# Exploring a nanobody's interface with a retrotransposon gag domain

The target is a retrotransposon gag domain-containing protein from Acereae.

Target sequence: MQRNQTDNRNLDPLVELQSPFVARIREAIAHRRFEMPQIPHYEGHSDPMIHMQLYRGLMEVRGASEDVMCKFFPLTLGGTSLKWFNKLKPSSIQNFPQMCREFITRFRGARPLERKPNVLRDIKQGESETLKEYVERFHKEVINLGAYDEENTLEDFIRNIRIC

Starting nanobody, numbered sequentially along the chain: QVQLQESGGGLVQPGGSLRLSCAASGTTFSNLYLGWYRQAPGKERELVASIMSNGYIIYAESVEGRFTISRDNVKNTLYLQMNSLKPEDTAMYYCRDEFTGSWGQGTQVTVSS

Every structure here is modeled, and every verdict on binding is a prediction drawn from those models rather than a measurement.

## 1. Y56H

The CDR2 replacement Y56H ranks lower than the starting design, which remains the current lead. The binder's Tyr56 rests against the target's Pro74, Leu82, Phe85 and Asn86, whereas the histidine variant cannot be placed reliably. A smaller, more polar ring probably covers this largely hydrophobic patch less well.

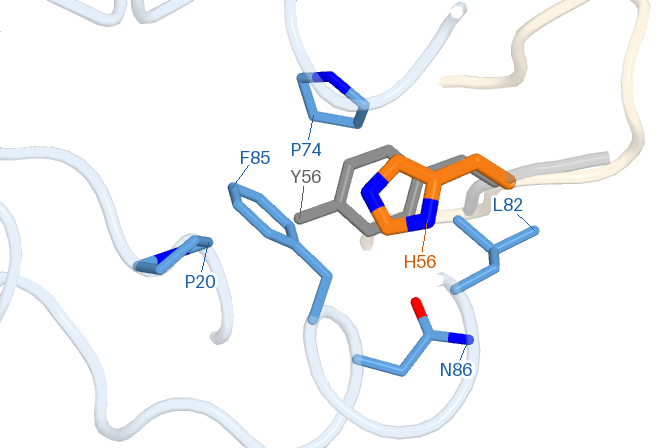
Y56H laid onto the earlier pose, with the old side chain gray, the new one orange, and target residues including Pro74, Leu82 and Phe85 blue. The close-ups each come from a single predicted structure, whose polar contacts are dashed; the text follows the consensus of the predictions, so the two can differ.

## 2. Y33W

Y33W, in CDR1, is predicted to destabilize the complex. The binder's Tyr33 lies against target helix residues Lys71 and Phe72. With tryptophan the docking becomes uncertain, perhaps because the double ring is too bulky.

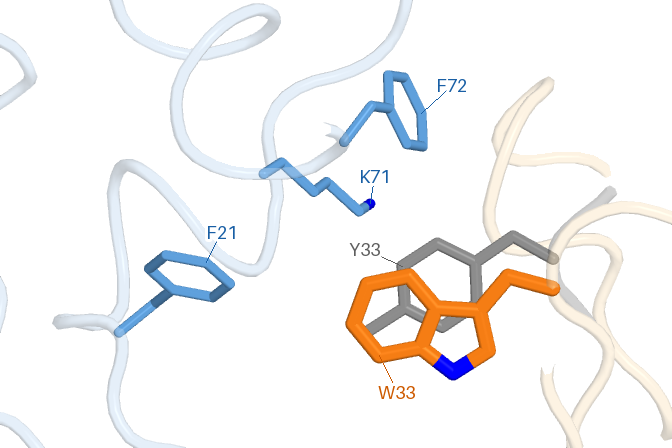
Y33W beside target Phe21, Lys71 and Phe72.

## 3. N54S

With N54S in CDR2, the design ranks far lower. The binder's Asn54 hydrogen-bonds to the target backbone at Pro74, Leu75 and Leu77, and also leans on Leu75. The serine variant has no dependable pose, suggesting that a short hydroxyl side chain cannot match the amide's reach and geometry.

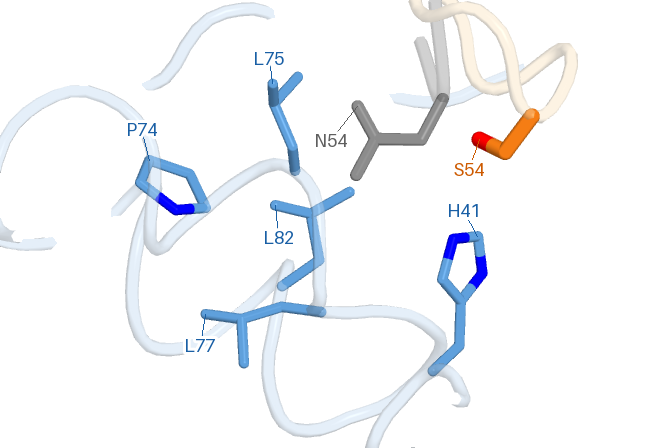
N54S with target Pro74, Leu75 and Leu77.

## 4. Y33F

Y33F ranks lower than the current lead. It removes only the hydroxyl from the binder ring that meets target Lys71 and Phe72, yet the model no longer settles on a pose. Tyr33 shows no hydrogen bond to the target, so the contacts leave this unexplained.

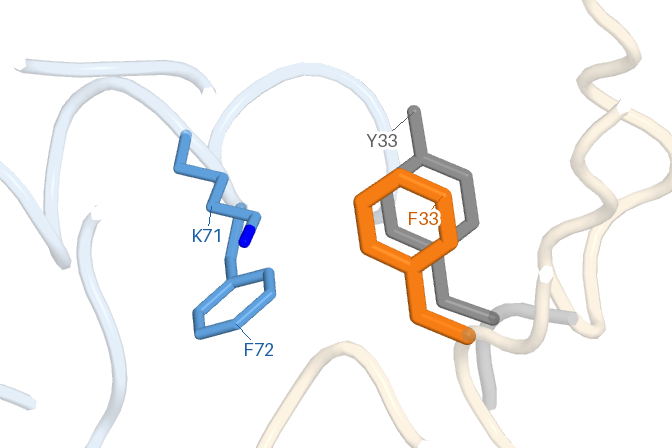
Y33F next to target Lys71 and Phe72.

## 5. Y33F+I58T+Y59S

Y33F+I58T+Y59S is predicted to stabilize the complex and becomes the current lead. The pose shifts, although binder Phe33 still meets target Lys71 and Phe72, and binder Thr58 still meets target Gln18 and Ser19. Where the binder's Tyr59 only grazed target Leu17 and Gln18, Ser59 forms a backbone-to-backbone hydrogen bond with Leu17.

Smaller CDR2 side chains may let the two backbones approach. Y33F ranks lower alone, which points toward the other replacements or the combination, but none can take individual credit.

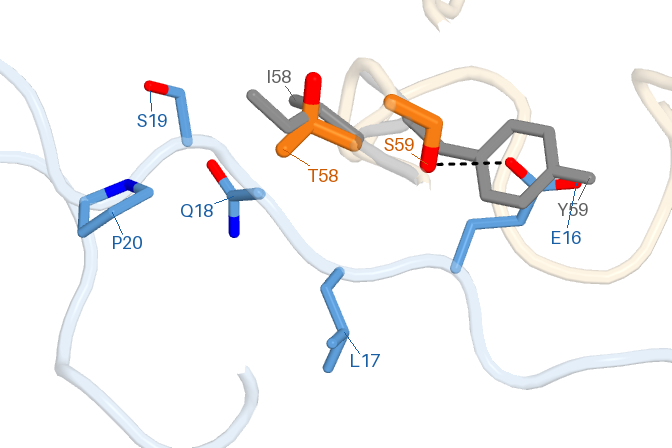
I58T and Y59S near target Leu17, Gln18 and Ser19, with the old binder laid onto the new pose.

## 6. I57T

I57T, in CDR2, ranks far lower. The binder's Ile57 only brushes target Leu14 and Leu17, yet threonine leaves the docking unresolved. Hydrophobic character may matter here, though such light contact hardly explains the size of the drop.

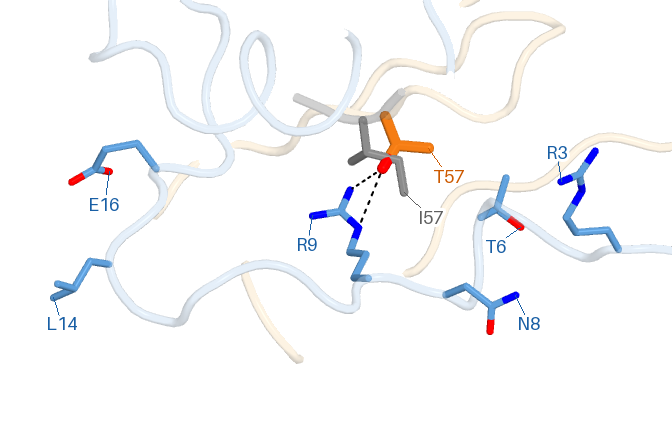
I57T amid target Asn8, Arg9, Leu14 and Glu16.

## 7. I57L

I57L ranks higher and is carried forward. In place of isoleucine's glancing contacts, the binder's Leu57 settles against target Asn10 and Leu17. Leucine is similarly hydrophobic but branches farther from the backbone, a shape that may fit this target loop better.

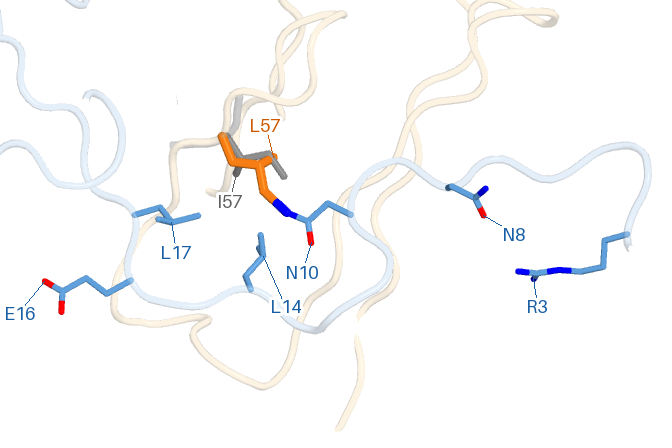
I57L with target Asn10, Leu14 and Leu17.

## 8. T100I

The CDR3 replacement T100I is predicted to destabilize the complex. The binder's Thr100 skims target Ile29, and isoleucine reaches Ala30 and Arg32 as well, but just as lightly. It may add greasy surface without burying enough of it.

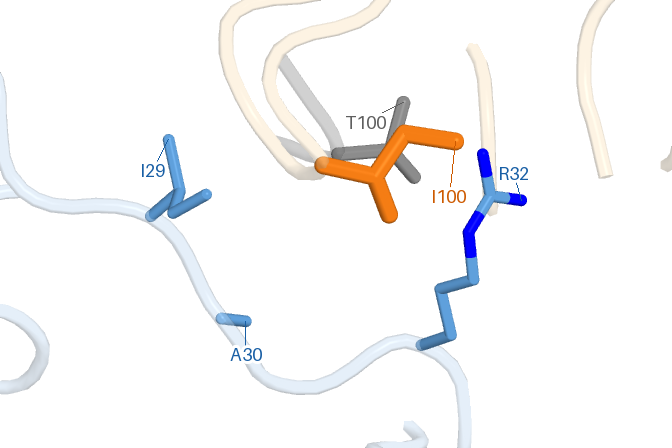
T100I beside target Ile29, Ala30 and Arg32.

## 9. S59H

The S59H variant ranks lower. In the current lead, binder Ser59 sits against target Leu14 and hydrogen-bonds to the backbone of Val15 and Leu17. Histidine keeps the backbone-to-backbone bond with Leu17 and rests on that residue, but loses the other interactions as the pose shifts.

The binder's framework also suffers: Gly65 and Phe67 lose their backbone bonds to target Leu14, and Thr68 leaves target Leu11. A small residue at 59 seems to let this whole loop lie along the nanobody.

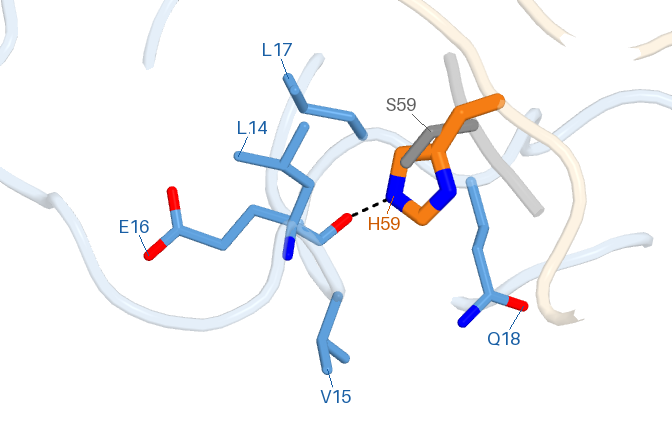
S59H alongside target Leu14 through Gln18.

## 10. T58I+S59Y+F99M

T58I+S59Y+F99M ranks far lower. It restores two starting residues and alters CDR3, leaving no trustworthy pose. At stake are binder Thr58's contact with target Ser19, binder Ser59's hydrogen bonds, and binder Phe99's seat against target Phe34, Met36 and Phe72. This variant alone cannot separate the three effects.

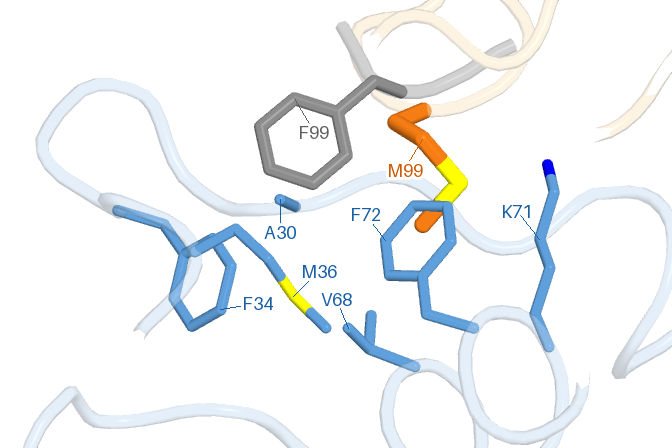
F99M laid onto the earlier pose, near target Ala30, Phe34, Met36 and Phe72.

## 11. N54Q+L57N+F99T

A large destabilization is predicted for N54Q+L57N+F99T, and its placement is uncertain. Glutamine lengthens the binder's backbone-binding amide at 54, asparagine puts a polar group where Leu57 met target Asn10 and Leu17, and threonine removes much of the hydrophobic bulk at 99. Any of these could contribute.

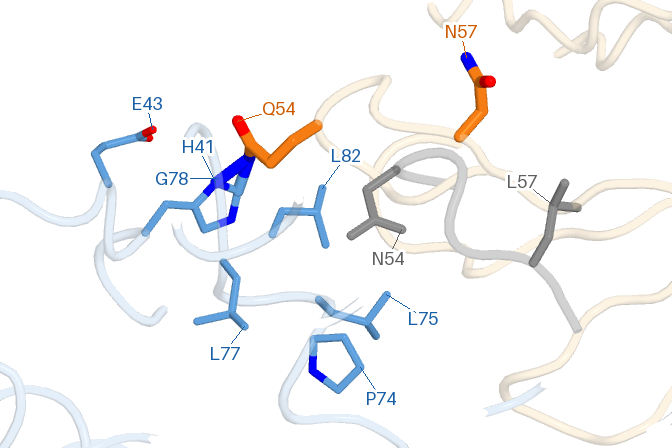
N54Q and L57N, with target Pro74, Leu75 and Leu77.

## 12. G101R

G101R, in CDR3, ranks far below the current lead. The binder's Gly101 makes only faint contact with target Ile29, and the arginine variant finds no convincing pose. There may be no room for a long, charged side chain, or the loop may need glycine's flexibility.

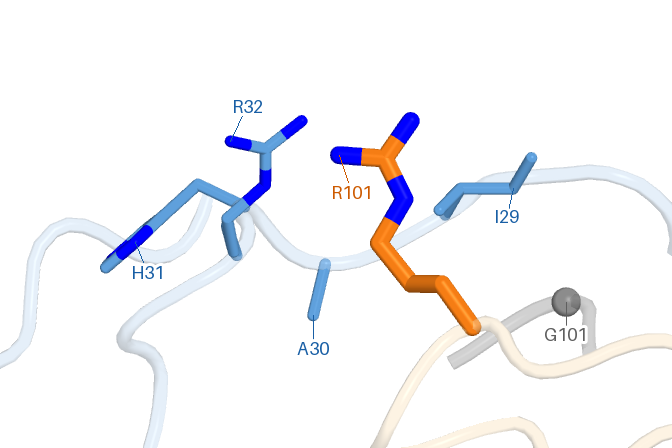
G101R near target Ile29, Ala30, His31 and Arg32.

## 13. F99M

On its own, F99M is predicted to stabilize the complex, and it joins the current lead. The binder's Met99 keeps the backbone bond with target Ala30 and the contacts with Phe34 and Phe72, but not Met36. Binder Met52 also loses its packing with target Phe72, and binder Leu57 loosens from target Leu17.

These losses do not explain the gain, though a flexible chain may fit better among the target's aromatic rings. The result does suggest that variant 10 suffers from its reversions at 58 and 59.

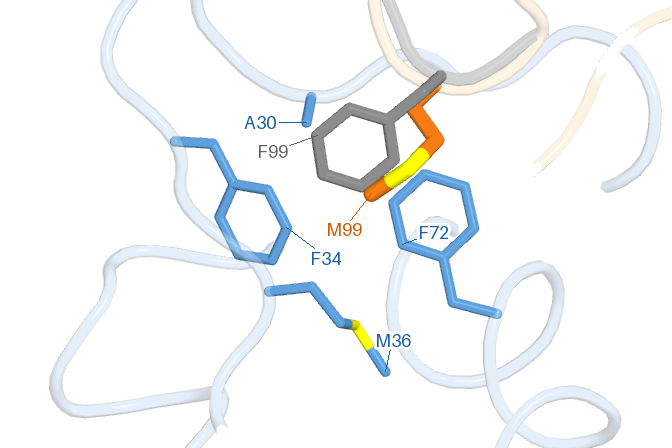
F99M with target Ala30, Phe34, Met36 and Phe72.

## 14. F33E+L57D+T58W

F33E+L57D+T58W ranks far lower and cannot be docked with confidence. The binder trades its ring against target Lys71 and Phe72 for an acid, gains another acid at 57, and puts a bulky tryptophan where Thr58 met target Ser19. Buried charge and crowding are both plausible causes.

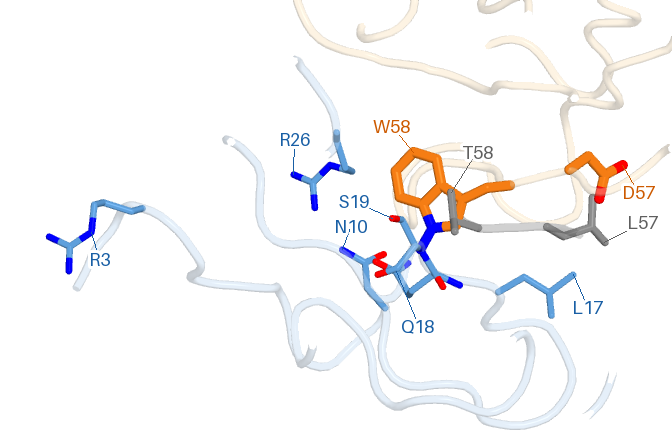
T58W and L57D near target Asn10, Leu17, Gln18 and Ser19.

## 15. Y56R

Y56R is predicted to destabilize the complex greatly. The binder's Arg56 still reaches target Leu82 and Phe85 and hydrogen-bonds to Asn86, but it loses Pro74. The pose shifts, separating binder Ala49 from target Leu14 and binder Thr58 from target Ser19, and breaking binder Ser59's bond to target Val15. The new hydrogen bond apparently cannot repay those losses.

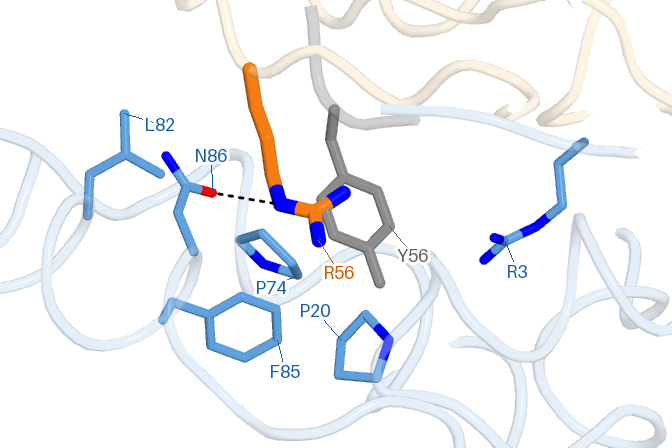
Y56R with target Pro74, Leu82, Phe85 and Asn86.

## 16. F29L+F33L+G55V

With F29L+F33L+G55V, the design ranks far lower and its pose is unreliable. Two binder rings disappear: Phe29, which met target Glu35, and Phe33, which met target Lys71 and Phe72. Valine might also strain CDR2 at Gly55, which lay just within reach of target Thr6. The individual effects remain unknown.

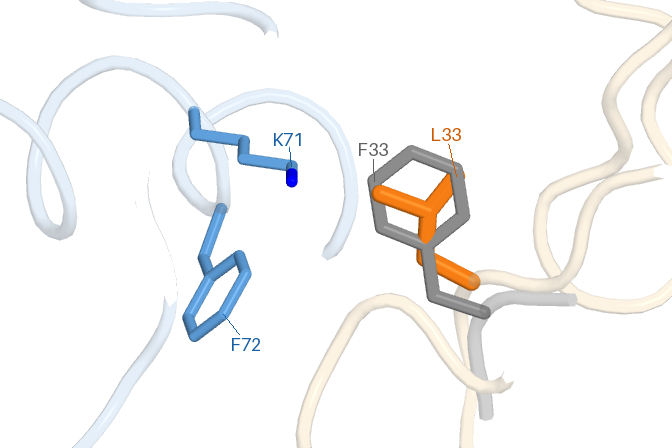
F33L laid onto the earlier pose, beside target Lys71 and Phe72.

## 17. T100F

T100F ranks higher and becomes the current lead. Whereas binder Thr100 only grazed target Ile29 and Ala30, Phe100 lies against Ala30, His31 and Arg32. Binder Met52 regains target Phe72, while binder Ser59 gives up its side-chain bond to target Leu17. A broad, flat ring seems to cover the loop around target His31 in a way isoleucine cannot.

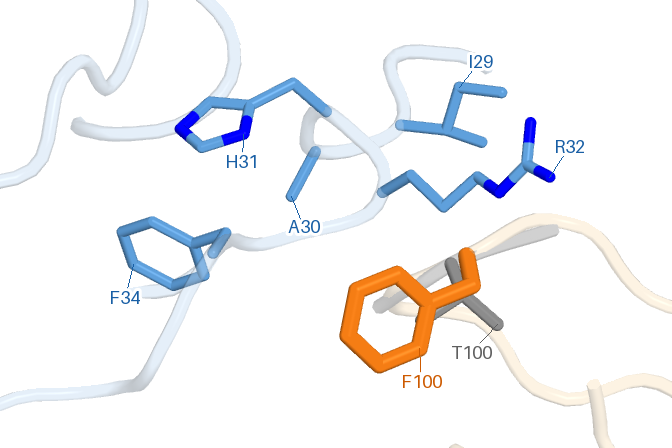
T100F beside target Ala30, His31 and Arg32.

## 18. Y56M

Y56M ranks far lower and is not kept. The binder's Met56 touches target Pro20, Pro74 and Phe85 but loses Leu82 and Asn86. In the shifted pose, binder Leu47 meets target Leu17, and binder Ser59 gains a backbone bond with target Gln18. However, binder Met52 leaves target Phe72, and binder Asn54 loses its hold on target Leu75. Tyrosine's rigid ring may help position its CDR2 neighbors.

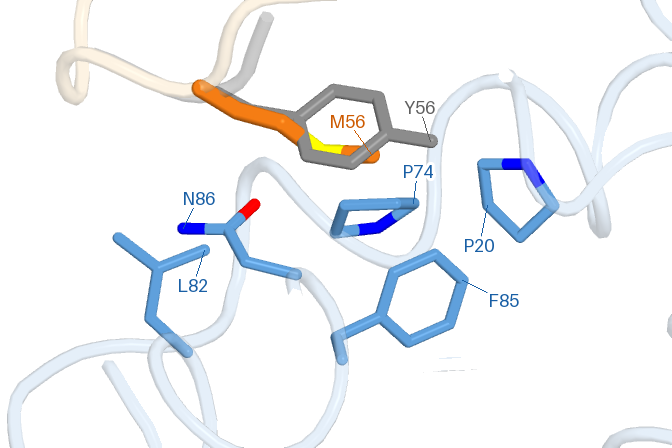
Y56M near target Pro20, Pro74 and Phe85, with the old binder laid onto the new pose.

## What this target wants from a binder

The best design is variant 17, carrying Y33F+I57L+I58T+Y59S+F99M+T100F. It ranks far higher than the start, and its interface is predicted with confidence.

Final sequence: QVQLQESGGGLVQPGGSLRLSCAASGTTFSNLFLGWYRQAPGKERELVASIMSNGYLTSAESVEGRFTISRDNVKNTLYLQMNSLKPEDTAMYYCRDEMFGSWGQGTQVTVSS

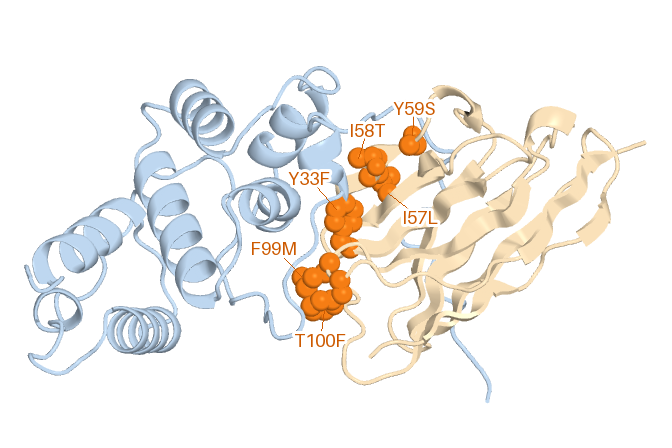
The final complex, with the target pale blue, the binder pale orange, and side chains that differ from the start as orange spheres.

The predictions favor a CDR2 anchored by Asn54, whose amide bonds to the target backbone around Leu75, and Tyr56, whose ring covers target Pro74, Leu82, Phe85 and Asn86. They also favor leucine at binder position 57 and the small, polar pair Thr58 and Ser59, which appears to let the target loop around Leu14 lie against the framework.

In CDR3, the preference is for flexible, hydrophobic Met99 against target Phe34 and Phe72, aromatic Phe100 along target Ala30 to Arg32, and glycine retained at 101. The binder's Glu98 forms a salt bridge with target Lys71, though no variant tests it. Every lead has a single aromatic ring at binder position 33, with phenylalanine succeeding only alongside the replacements at 58 and 59.

The predictions argue against shortening the binder's Asn54, trading Tyr56 for histidine, arginine or methionine, making position 57 polar, or placing tryptophan at 33, histidine at 59, isoleucine at 100 or arginine at 101.